Biochemist: The target is a YCII-related domain-containing protein from Duganella guangzhouensis.

Target sequence: MTRVTFLARRSVMPTTKYVLFYKPDPAAFPKAGALFPSHVAHFSAFREQGRLISFGAFADLVGHGSMGIFPSKADAEEFVKNDPFVKEGIVATHEIREWTDSVG

Starting nanobody: QVQLQESGGGLVQPGGSLRLSCAASGSTFGIVIMGWYRQAPGKQRELVAAITDTGNTDYADSVKGRFTISRDNAKNTVYLQMNSLKPEDTAVYYCTAVNLRDVEQYWGQGTQVTVSS

Backbone model:
């Protein structure tokens, strides 16, 4: 009992991460299809370089947007700066919040 | 995998109308944008109209007021009603779909629309 519980709970350390929230412009979002391959290439390159932990869309994408999790604020800021969806106005606004990942 | 099948193209006189349809089949859960692009000979492929799964639309300036895009989410089908057609609308029209579940964009084989006397 105690041994199994102890092993299950010691595998993680809290870390600091940065969460990027995208809010799309609903009027511009139908145009995202033309830019989708370049957007995928953008986040795939960041992930391959270890500069992006996770990226995805909320269920109501147009209404609730998408988010990404980054290991540093600089990575999140550069991601936004160079994202085709930001450059071409698919994303209306963004926000980066510091986040303590309690599980690692 | 998503397959897109266009229909409704053909020859029409200036001022006439056509309705294009595009049915998506296969693994269609996750399709969030469907739309139409067109390519005339010697020109780049250009957006005509697009619609999201929640009904937001966008149109090329050259077709606003003449073309209407609509979508039946239950059938995974998009329609393009083309009214007041002009010779400049002559092109191959391609259906596209963006699927977030497999992170892919799909294209149909295209359907010819010809507007000529």
């Amino acid at each position: 009992m105690t041994r199994v519980t102890f092993l299950a709970r010691r595998s993680v350390m809290p870390t600091t991460k940065y969460v990027l929230f995208y809010k799309p412009d609903p009027a511009a979002f139908p145009k995202a299809g033309a830019l989708f391959p370049s957007h995928v290439a953008h986040f795939s390159a960041f992930r391959e370089q270890g500069r992006l932990i996770s990226f995805g869309a909320f269920a109501d994408l147009v209404g609730h947007g998408s988010m990404g999790i980054f290991p540093s604020k600089a990575d999140a800021e550069e991601f936004v700066k160079n994202d085709p969806f930001v450059k071409e106005g698919i994303v209306a606004t963004h926000e980066i919040r510091e986040w303590t990942d309690s599980v690692g | 995998q998503v397959q897109l099948q266009e229909s409704g193209g053909g020859l029409v006189q200036p001022g006439g109308s056509l309705r294009l349809s595009c049915a998506a089949s296969g693994s269609t859960f996750g399709i969030v944008i469907m739309g139409w692009y067109r390519q005339a000979p010697g020109k780049q492929r250009e957006l005509v109209a697009a619609i999201t799964d929640t009904g937001n639309t966008d149109y090329a300036d050259s077709v606003k007021g003449r073309f209407t895009i609509s979508r039946d989410n239950a059938k995974n089908t998009v329609y393009l009603q083309m009214n007041s057609l002009k010779p400049e609308d002559t092109a191959v029209y391609y259906c596209t779909a963006v699927n977030l579940r497999d992170v892919e964009q799909y294209w149909g084989q295209g359907t010819q629309v010809t507007v000529s006397s």

Structural biologist: All structures and outcomes here are computed rather than measured, so real binding may differ.

Biochemist: Numbering each chain sequentially, what does Ile33Phe in the nanobody's CDR1 do?

Structural biologist: It is expected to reduce affinity sharply. Ile33 rests against the target's Phe29 and Ala32, whereas the phenylalanine version cannot be placed reliably on the target. The rigid ring may fit this helical patch poorly.

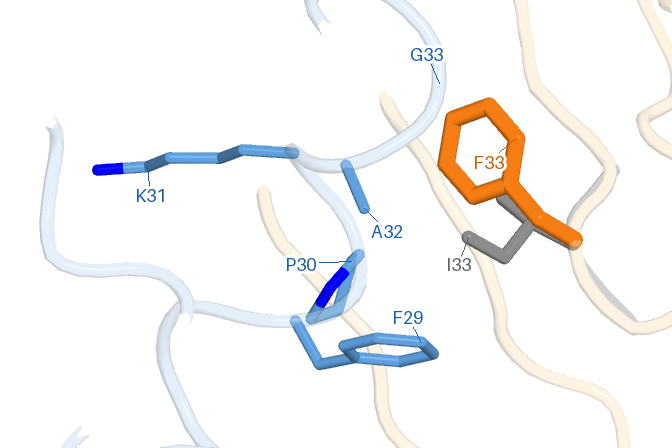
Ile33Phe overlaid on the parent's pose near target Phe29 to Gly33, with the old side chain gray, the new one orange and target residues blue. These views use one predicted model apiece and draw its polar contacts as dashes; some don't hold up in repeat predictions, and the text doesn't count them.

Biochemist: What about Thr52Leu, in CDR2?

Structural biologist: Affinity is expected to stay about the same. Leucine covers target Phe29 and Pro30, as threonine does. Elsewhere, binder Asp58 loses target Lys31 and binder Val103 loses target Val40, possibly offsetting any benefit of a more hydrophobic side chain.

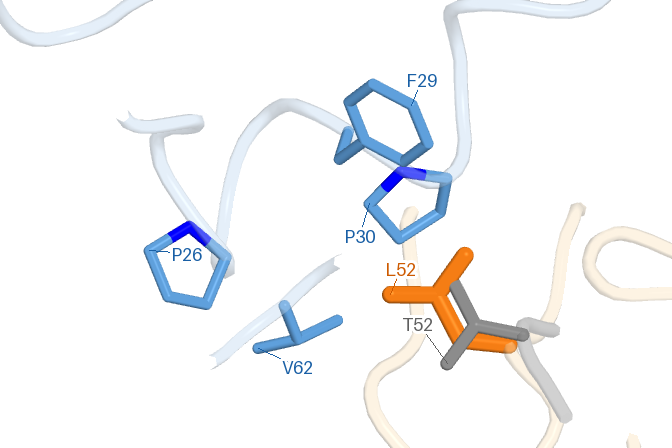
Thr52Leu beside target Pro26, Phe29, Pro30 and Val62.

Biochemist: And Ala50Val, also in CDR2?

Structural biologist: That is expected to reduce affinity. Alanine's methyl group sits against target Pro30, and with valine the binding arrangement becomes uncertain. I infer there is little room for a branched side chain.

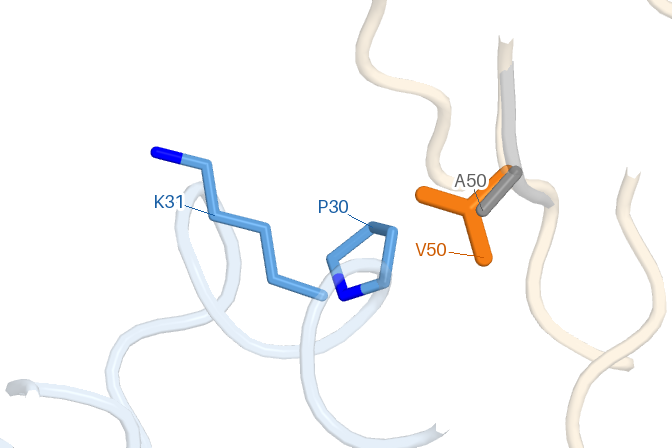
Ala50Val overlaid on the parent's pose near target Pro30 and Lys31.

Biochemist: How does Ile33Trp fare?

Structural biologist: No real change in affinity is expected. Tryptophan trades target Phe29 and Ala32 for Pro30 and Gly33, and hydrogen bonds to the Pro30 backbone, while binder Val103 loses target Phe36. So size alone cannot explain the phenylalanine result. The indole NH may compensate with a bond that phenylalanine's ring cannot make.

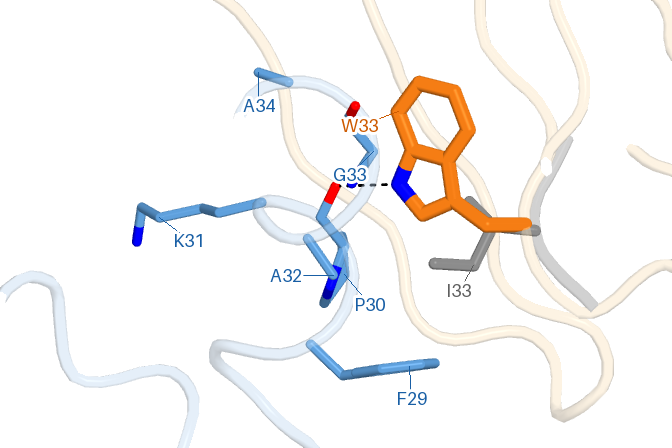
Ile33Trp beside target Phe29 to Ala34.

Biochemist: What happens with Val98Ile, in CDR3?

Structural biologist: Expected affinity is essentially unchanged. Isoleucine keeps valine's contact with target Phe36 and also reaches Gly33. The extra carbon seems to fit without adding much.

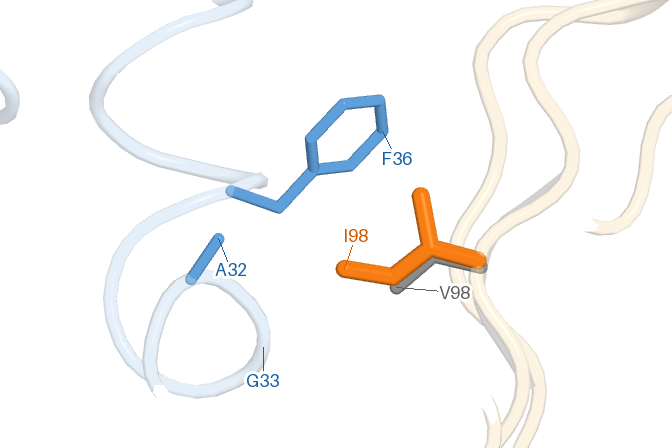
Val98Ile beside target Ala32, Gly33 and Phe36.

Biochemist: And Thr54Met, in CDR2?

Structural biologist: It is expected to leave affinity much as it is. Both residues only graze target Val62, so the longer side chain apparently finds little to bury itself against.

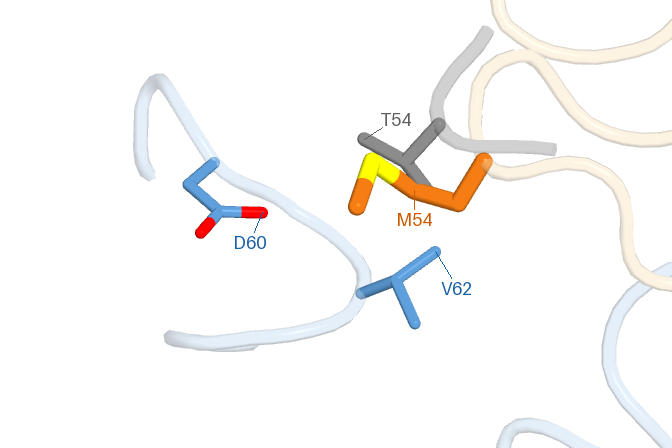
Thr54Met beside target Asp60 and Val62.

Biochemist: What if Asn56Trp in CDR2 is paired with Val103Phe in CDR3?

Structural biologist: The pair is expected to reduce affinity greatly. In the parent sequence, Asn56 meets target Pro26 and Pro30, and Val103 meets target Phe36 and Val40. With both aromatics, no dependable complex emerges. Either ring could crowd its site, and this design cannot separate them.

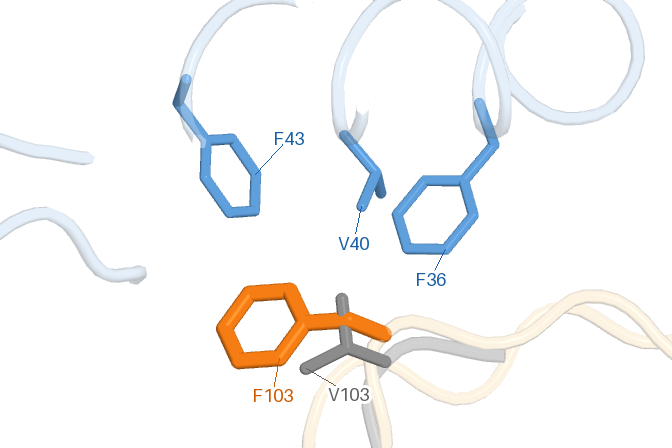
Val103Phe overlaid on the parent's pose near target Phe36, Val40 and Phe43.

Biochemist: What does Glu104Val do in CDR3?

Structural biologist: It is expected to reduce affinity. Glutamate and valine both just brush target Phe36, so the contacts don't explain the loss. An exposed charge may suit the loop better than a hydrophobic branch.

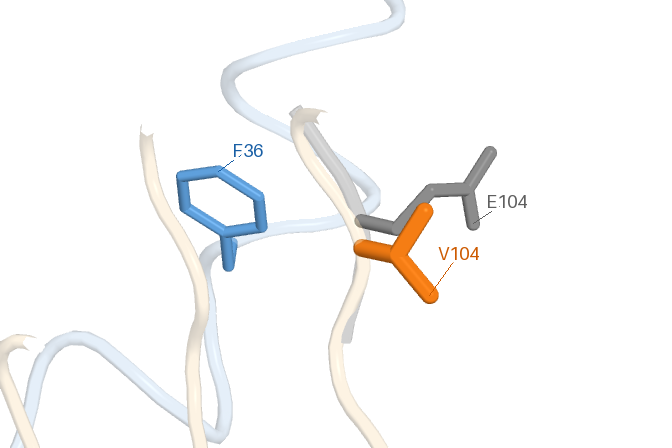
Glu104Val beside target Phe36.

Biochemist: How about Thr57Phe in CDR2 together with Val98Ile?

Structural biologist: Together they are expected to enhance affinity, and this design becomes the parent sequence. Ile98 again reaches target Gly33 as well as Phe36. Thr57 skims target Ala27 and Pro30, Phe57 skims only Pro30, and binder Ile33 loses target Ala32. Since Val98Ile alone is neutral, Phe57 or the combination probably matters, though the contacts don't show how.

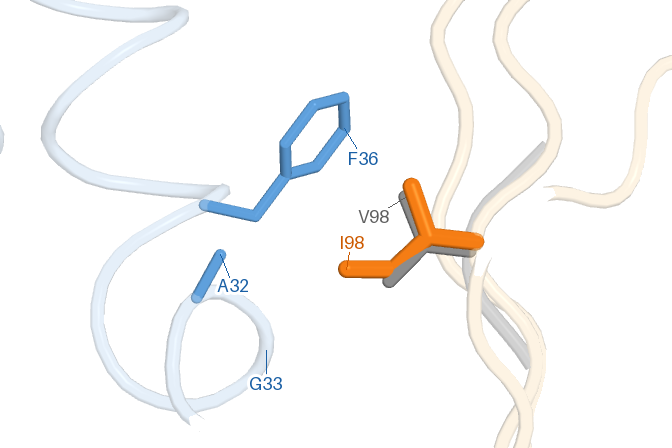
Val98Ile beside target Ala32, Gly33 and Phe36.

Biochemist: From that parent sequence, what does Thr52Pro do?

Structural biologist: It is expected to reduce affinity. Thr52 now lies against target Pro30 and Val62. Proline keeps Val62 but exchanges Pro30 for Phe29, the nanobody shifts, and its Ile98 loses target Gly33. Proline's constrained backbone may reshape CDR2 unfavorably.

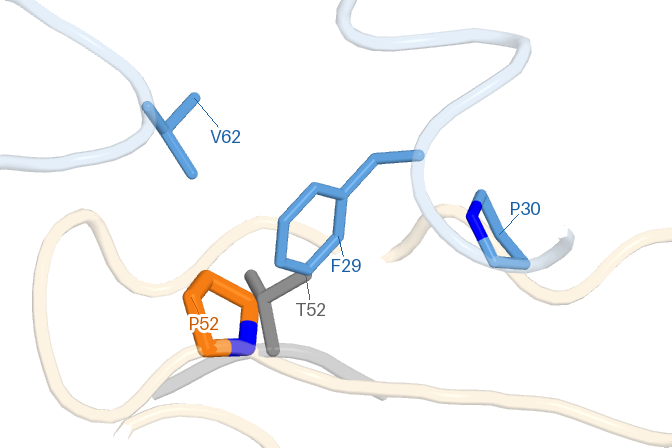
Thr52Pro beside target Phe29, Pro30 and Val62.

Biochemist: And Thr52Tyr?

Structural biologist: Here the edit is expected to reduce affinity steeply. Threonine's fit against target Pro30 and Val62 gives way to a complex with no trustworthy orientation. A long, rigid ring is probably more than this space accepts.

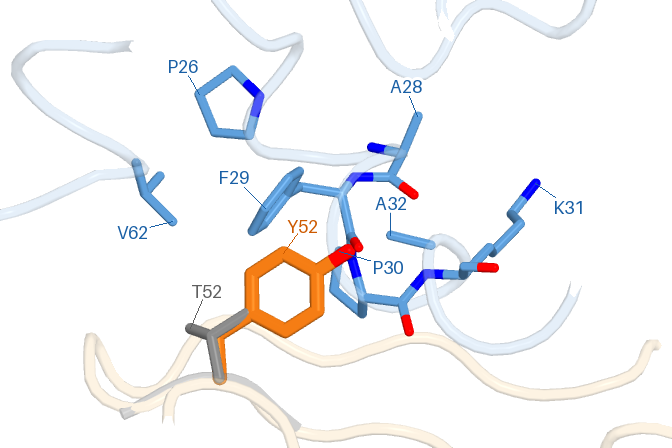
Thr52Tyr overlaid on the parent's pose near target Pro26, Phe29, Pro30 and Val62.

Biochemist: What about Val103Leu?

Structural biologist: It is expected to make little difference to affinity. Leucine holds on to target Phe36 and reaches Phe43 in place of Val40, apparently an even trade of hydrophobic partners.

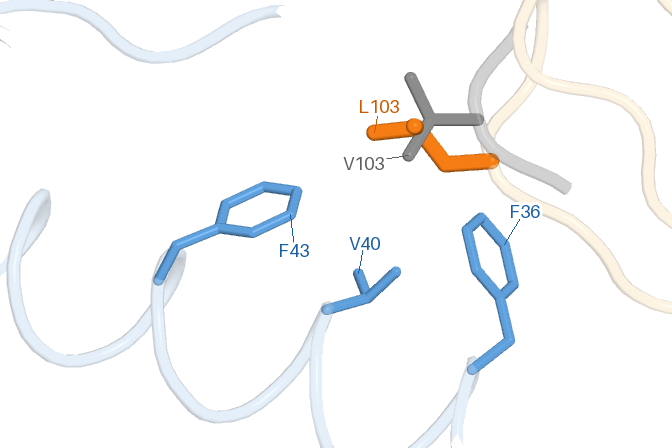
Val103Leu beside target Phe36, Val40 and Phe43.

Biochemist: And Val103Phe with Glu104Arg?

Structural biologist: That combination is expected to reduce affinity substantially. Phe103 keeps target Phe36 and replaces Val40 with Phe43 and Gly56, while Arg104, like glutamate, hardly meets Phe36. Meanwhile, binder Tyr37 stops packing against target Ala34, and binder Gln105 loses both its packing and its backbone hydrogen bond with target Gly33. The ring may pry these anchors away, but the charge reversal could also be responsible.

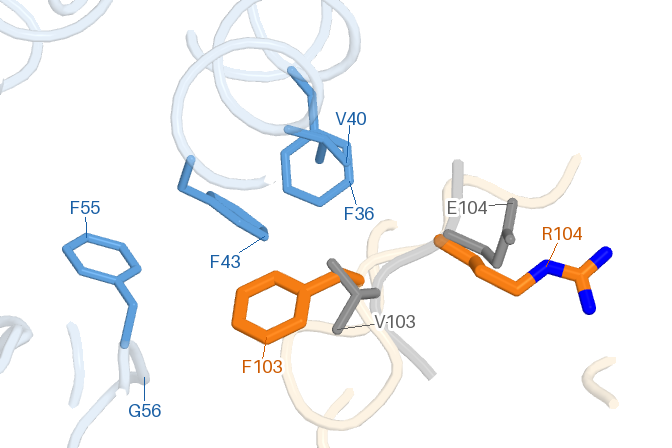
Val103Phe and Glu104Arg near target Phe36, Val40, Phe43 and Gly56.

Biochemist: What does Thr52Leu do now that Phe57 and Ile98 are present?

Structural biologist: Here it is expected to enhance affinity, so it joins the parent sequence. Leucine covers target Phe29 and Pro30, where threonine has Pro30 and Val62. Binder Gln105 gains target Phe36, although Ile98 loses target Gly33 and Val103 loses target Val40. A flexible aliphatic side chain plausibly suits the two rings, but the same edit is neutral in the starting nanobody, so its value seems to depend on the surrounding sequence.

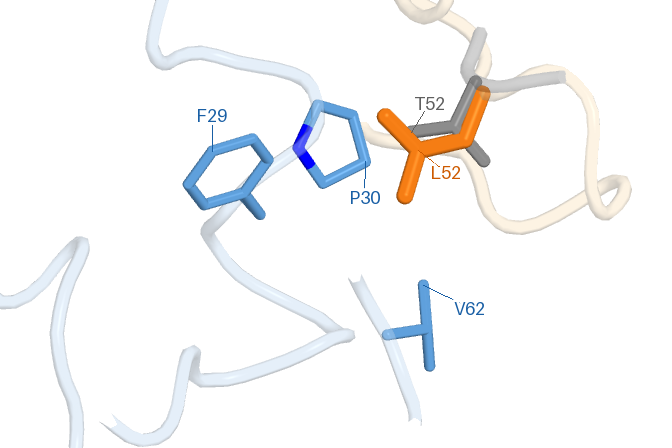
Thr52Leu beside target Phe29, Pro30 and Val62.

Biochemist: How does Ala50Ile fare alongside Gln105His in CDR3?

Structural biologist: They are expected to reduce affinity markedly. Ala50 touches target Pro30, while Gln105 lies against target Gly33 and Phe36 and hydrogen bonds to the Gly33 backbone. With both replaced, the nanobody has no convincing placement. Crowding at position 50 would agree with the valine result, but histidine might also fail to reproduce glutamine's bond.

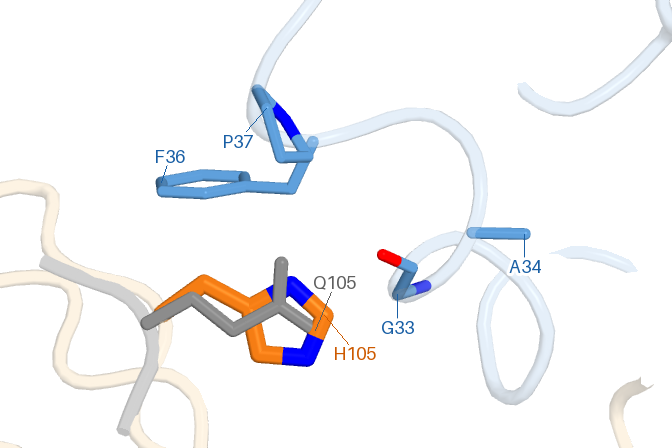
Gln105His overlaid on the parent's pose near target Gly33, Ala34, Phe36 and Pro37.

Biochemist: And Leu52Arg with Thr54Trp?

Structural biologist: These edits are expected to reduce affinity by a wide margin. Leu52 covers target Phe29 and Pro30 and Thr54 grazes target Val62, but the new design's position is unresolved. A charge against nonpolar rings could be costly, as could tryptophan's bulk, and neither is isolated here.

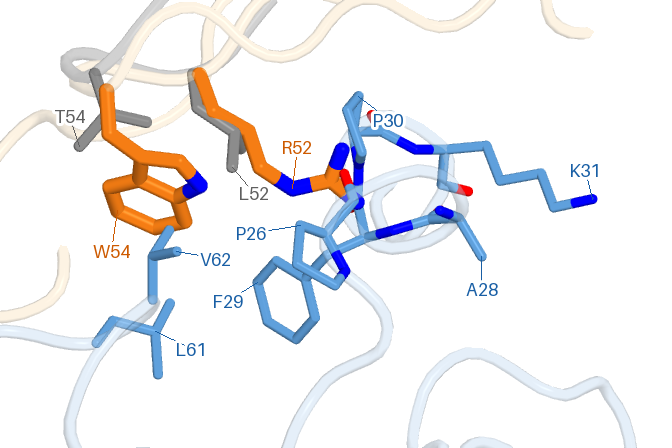
Leu52Arg and Thr54Trp overlaid on the parent's pose near target Phe29, Pro30, Leu61 and Val62.

Biochemist: What about Asn99Asp, in CDR3?

Structural biologist: It is expected to reduce affinity strongly. Neither residue touches the target consistently, and binder Val103 even regains target Val40, so the contacts offer no explanation. The added charge might disturb the loop that presents its neighbors, Ile98 and Leu100.

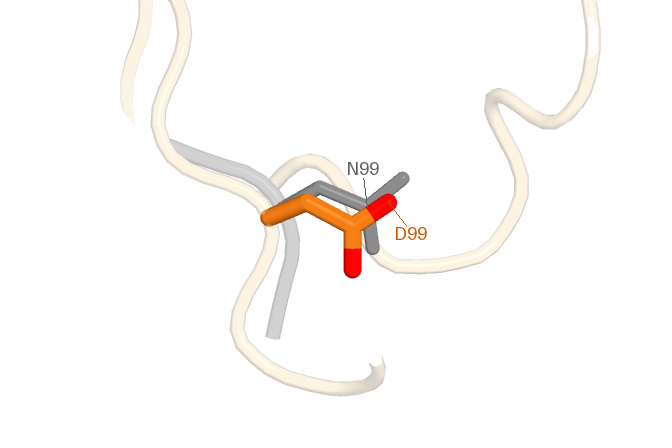
Asn99Asp, with no target residue close enough to be drawn.

Biochemist: And Asp58Asn, in CDR2?

Structural biologist: This is expected to enhance affinity greatly, and it is carried forward. Aspartate contacts only target Pro30. Asparagine keeps that, adds Lys31 and hydrogen bonds to the backbone of target Ala27, while binder Asn56 picks up target Pro26. The likely reason is that an amide can donate a hydrogen bond to a backbone carbonyl, which a charged carboxylate cannot.

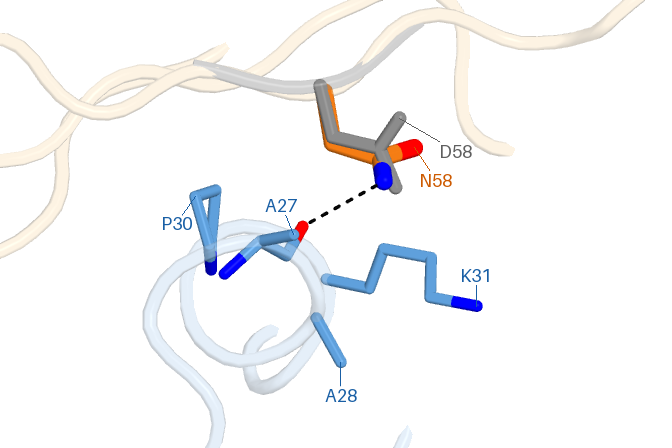
Asp58Asn beside target Ala27, Ala28, Pro30 and Lys31.

Biochemist: Which design is best overall?

Structural biologist: The one carrying Thr52Leu, Thr57Phe, Asp58Asn and Val98Ile. It is expected to have much higher affinity than the starting nanobody, and its interface is predicted with confidence.

Final sequence: QVQLQESGGGLVQPGGSLRLSCAASGSTFGIVIMGWYRQAPGKQRELVAAILDTGNFNYADSVKGRFTISRDNAKNTVYLQMNSLKPEDTAVYYCTAINLRDVEQYWGQGTQVTVSS

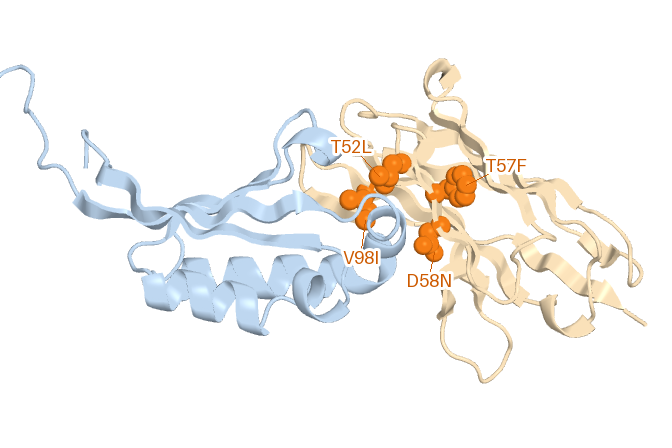
The whole final complex, with the target pale blue, the binder pale orange and side chains that differ from the start as orange spheres.

Biochemist: So what does this target want from a binder?

Structural biologist: The predictions favor nonpolar packing around the target's Phe29, Pro30 and Phe36. On the binder, that means a small alanine at 50 against Pro30, leucine at 52 across Phe29 and Pro30, and isoleucine at 33 against Phe29, with tryptophan a tolerated alternative there. Aliphatic residues at binder positions 98, 100 and 103 surround target Phe36.

They also favor neutral polar side chains that bond to the target's backbone: binder Asn58 to Ala27, Gln105 to Gly33 and framework Tyr37 to Ala34. Binder Phe57 with Ile98 is worth keeping, as are Asn99 and Glu104, although direct contacts don't account for their value.

The predictions argue against phenylalanine at binder position 33, branching at 50, proline or tyrosine at 52, aspartate at 58 or 99, and valine at 104. Tryptophan at 54 or 56, arginine at 52 or 104, phenylalanine at 103 and histidine at 105 are suspect too, but each appears only in paired edits, so its own effect remains uncertain.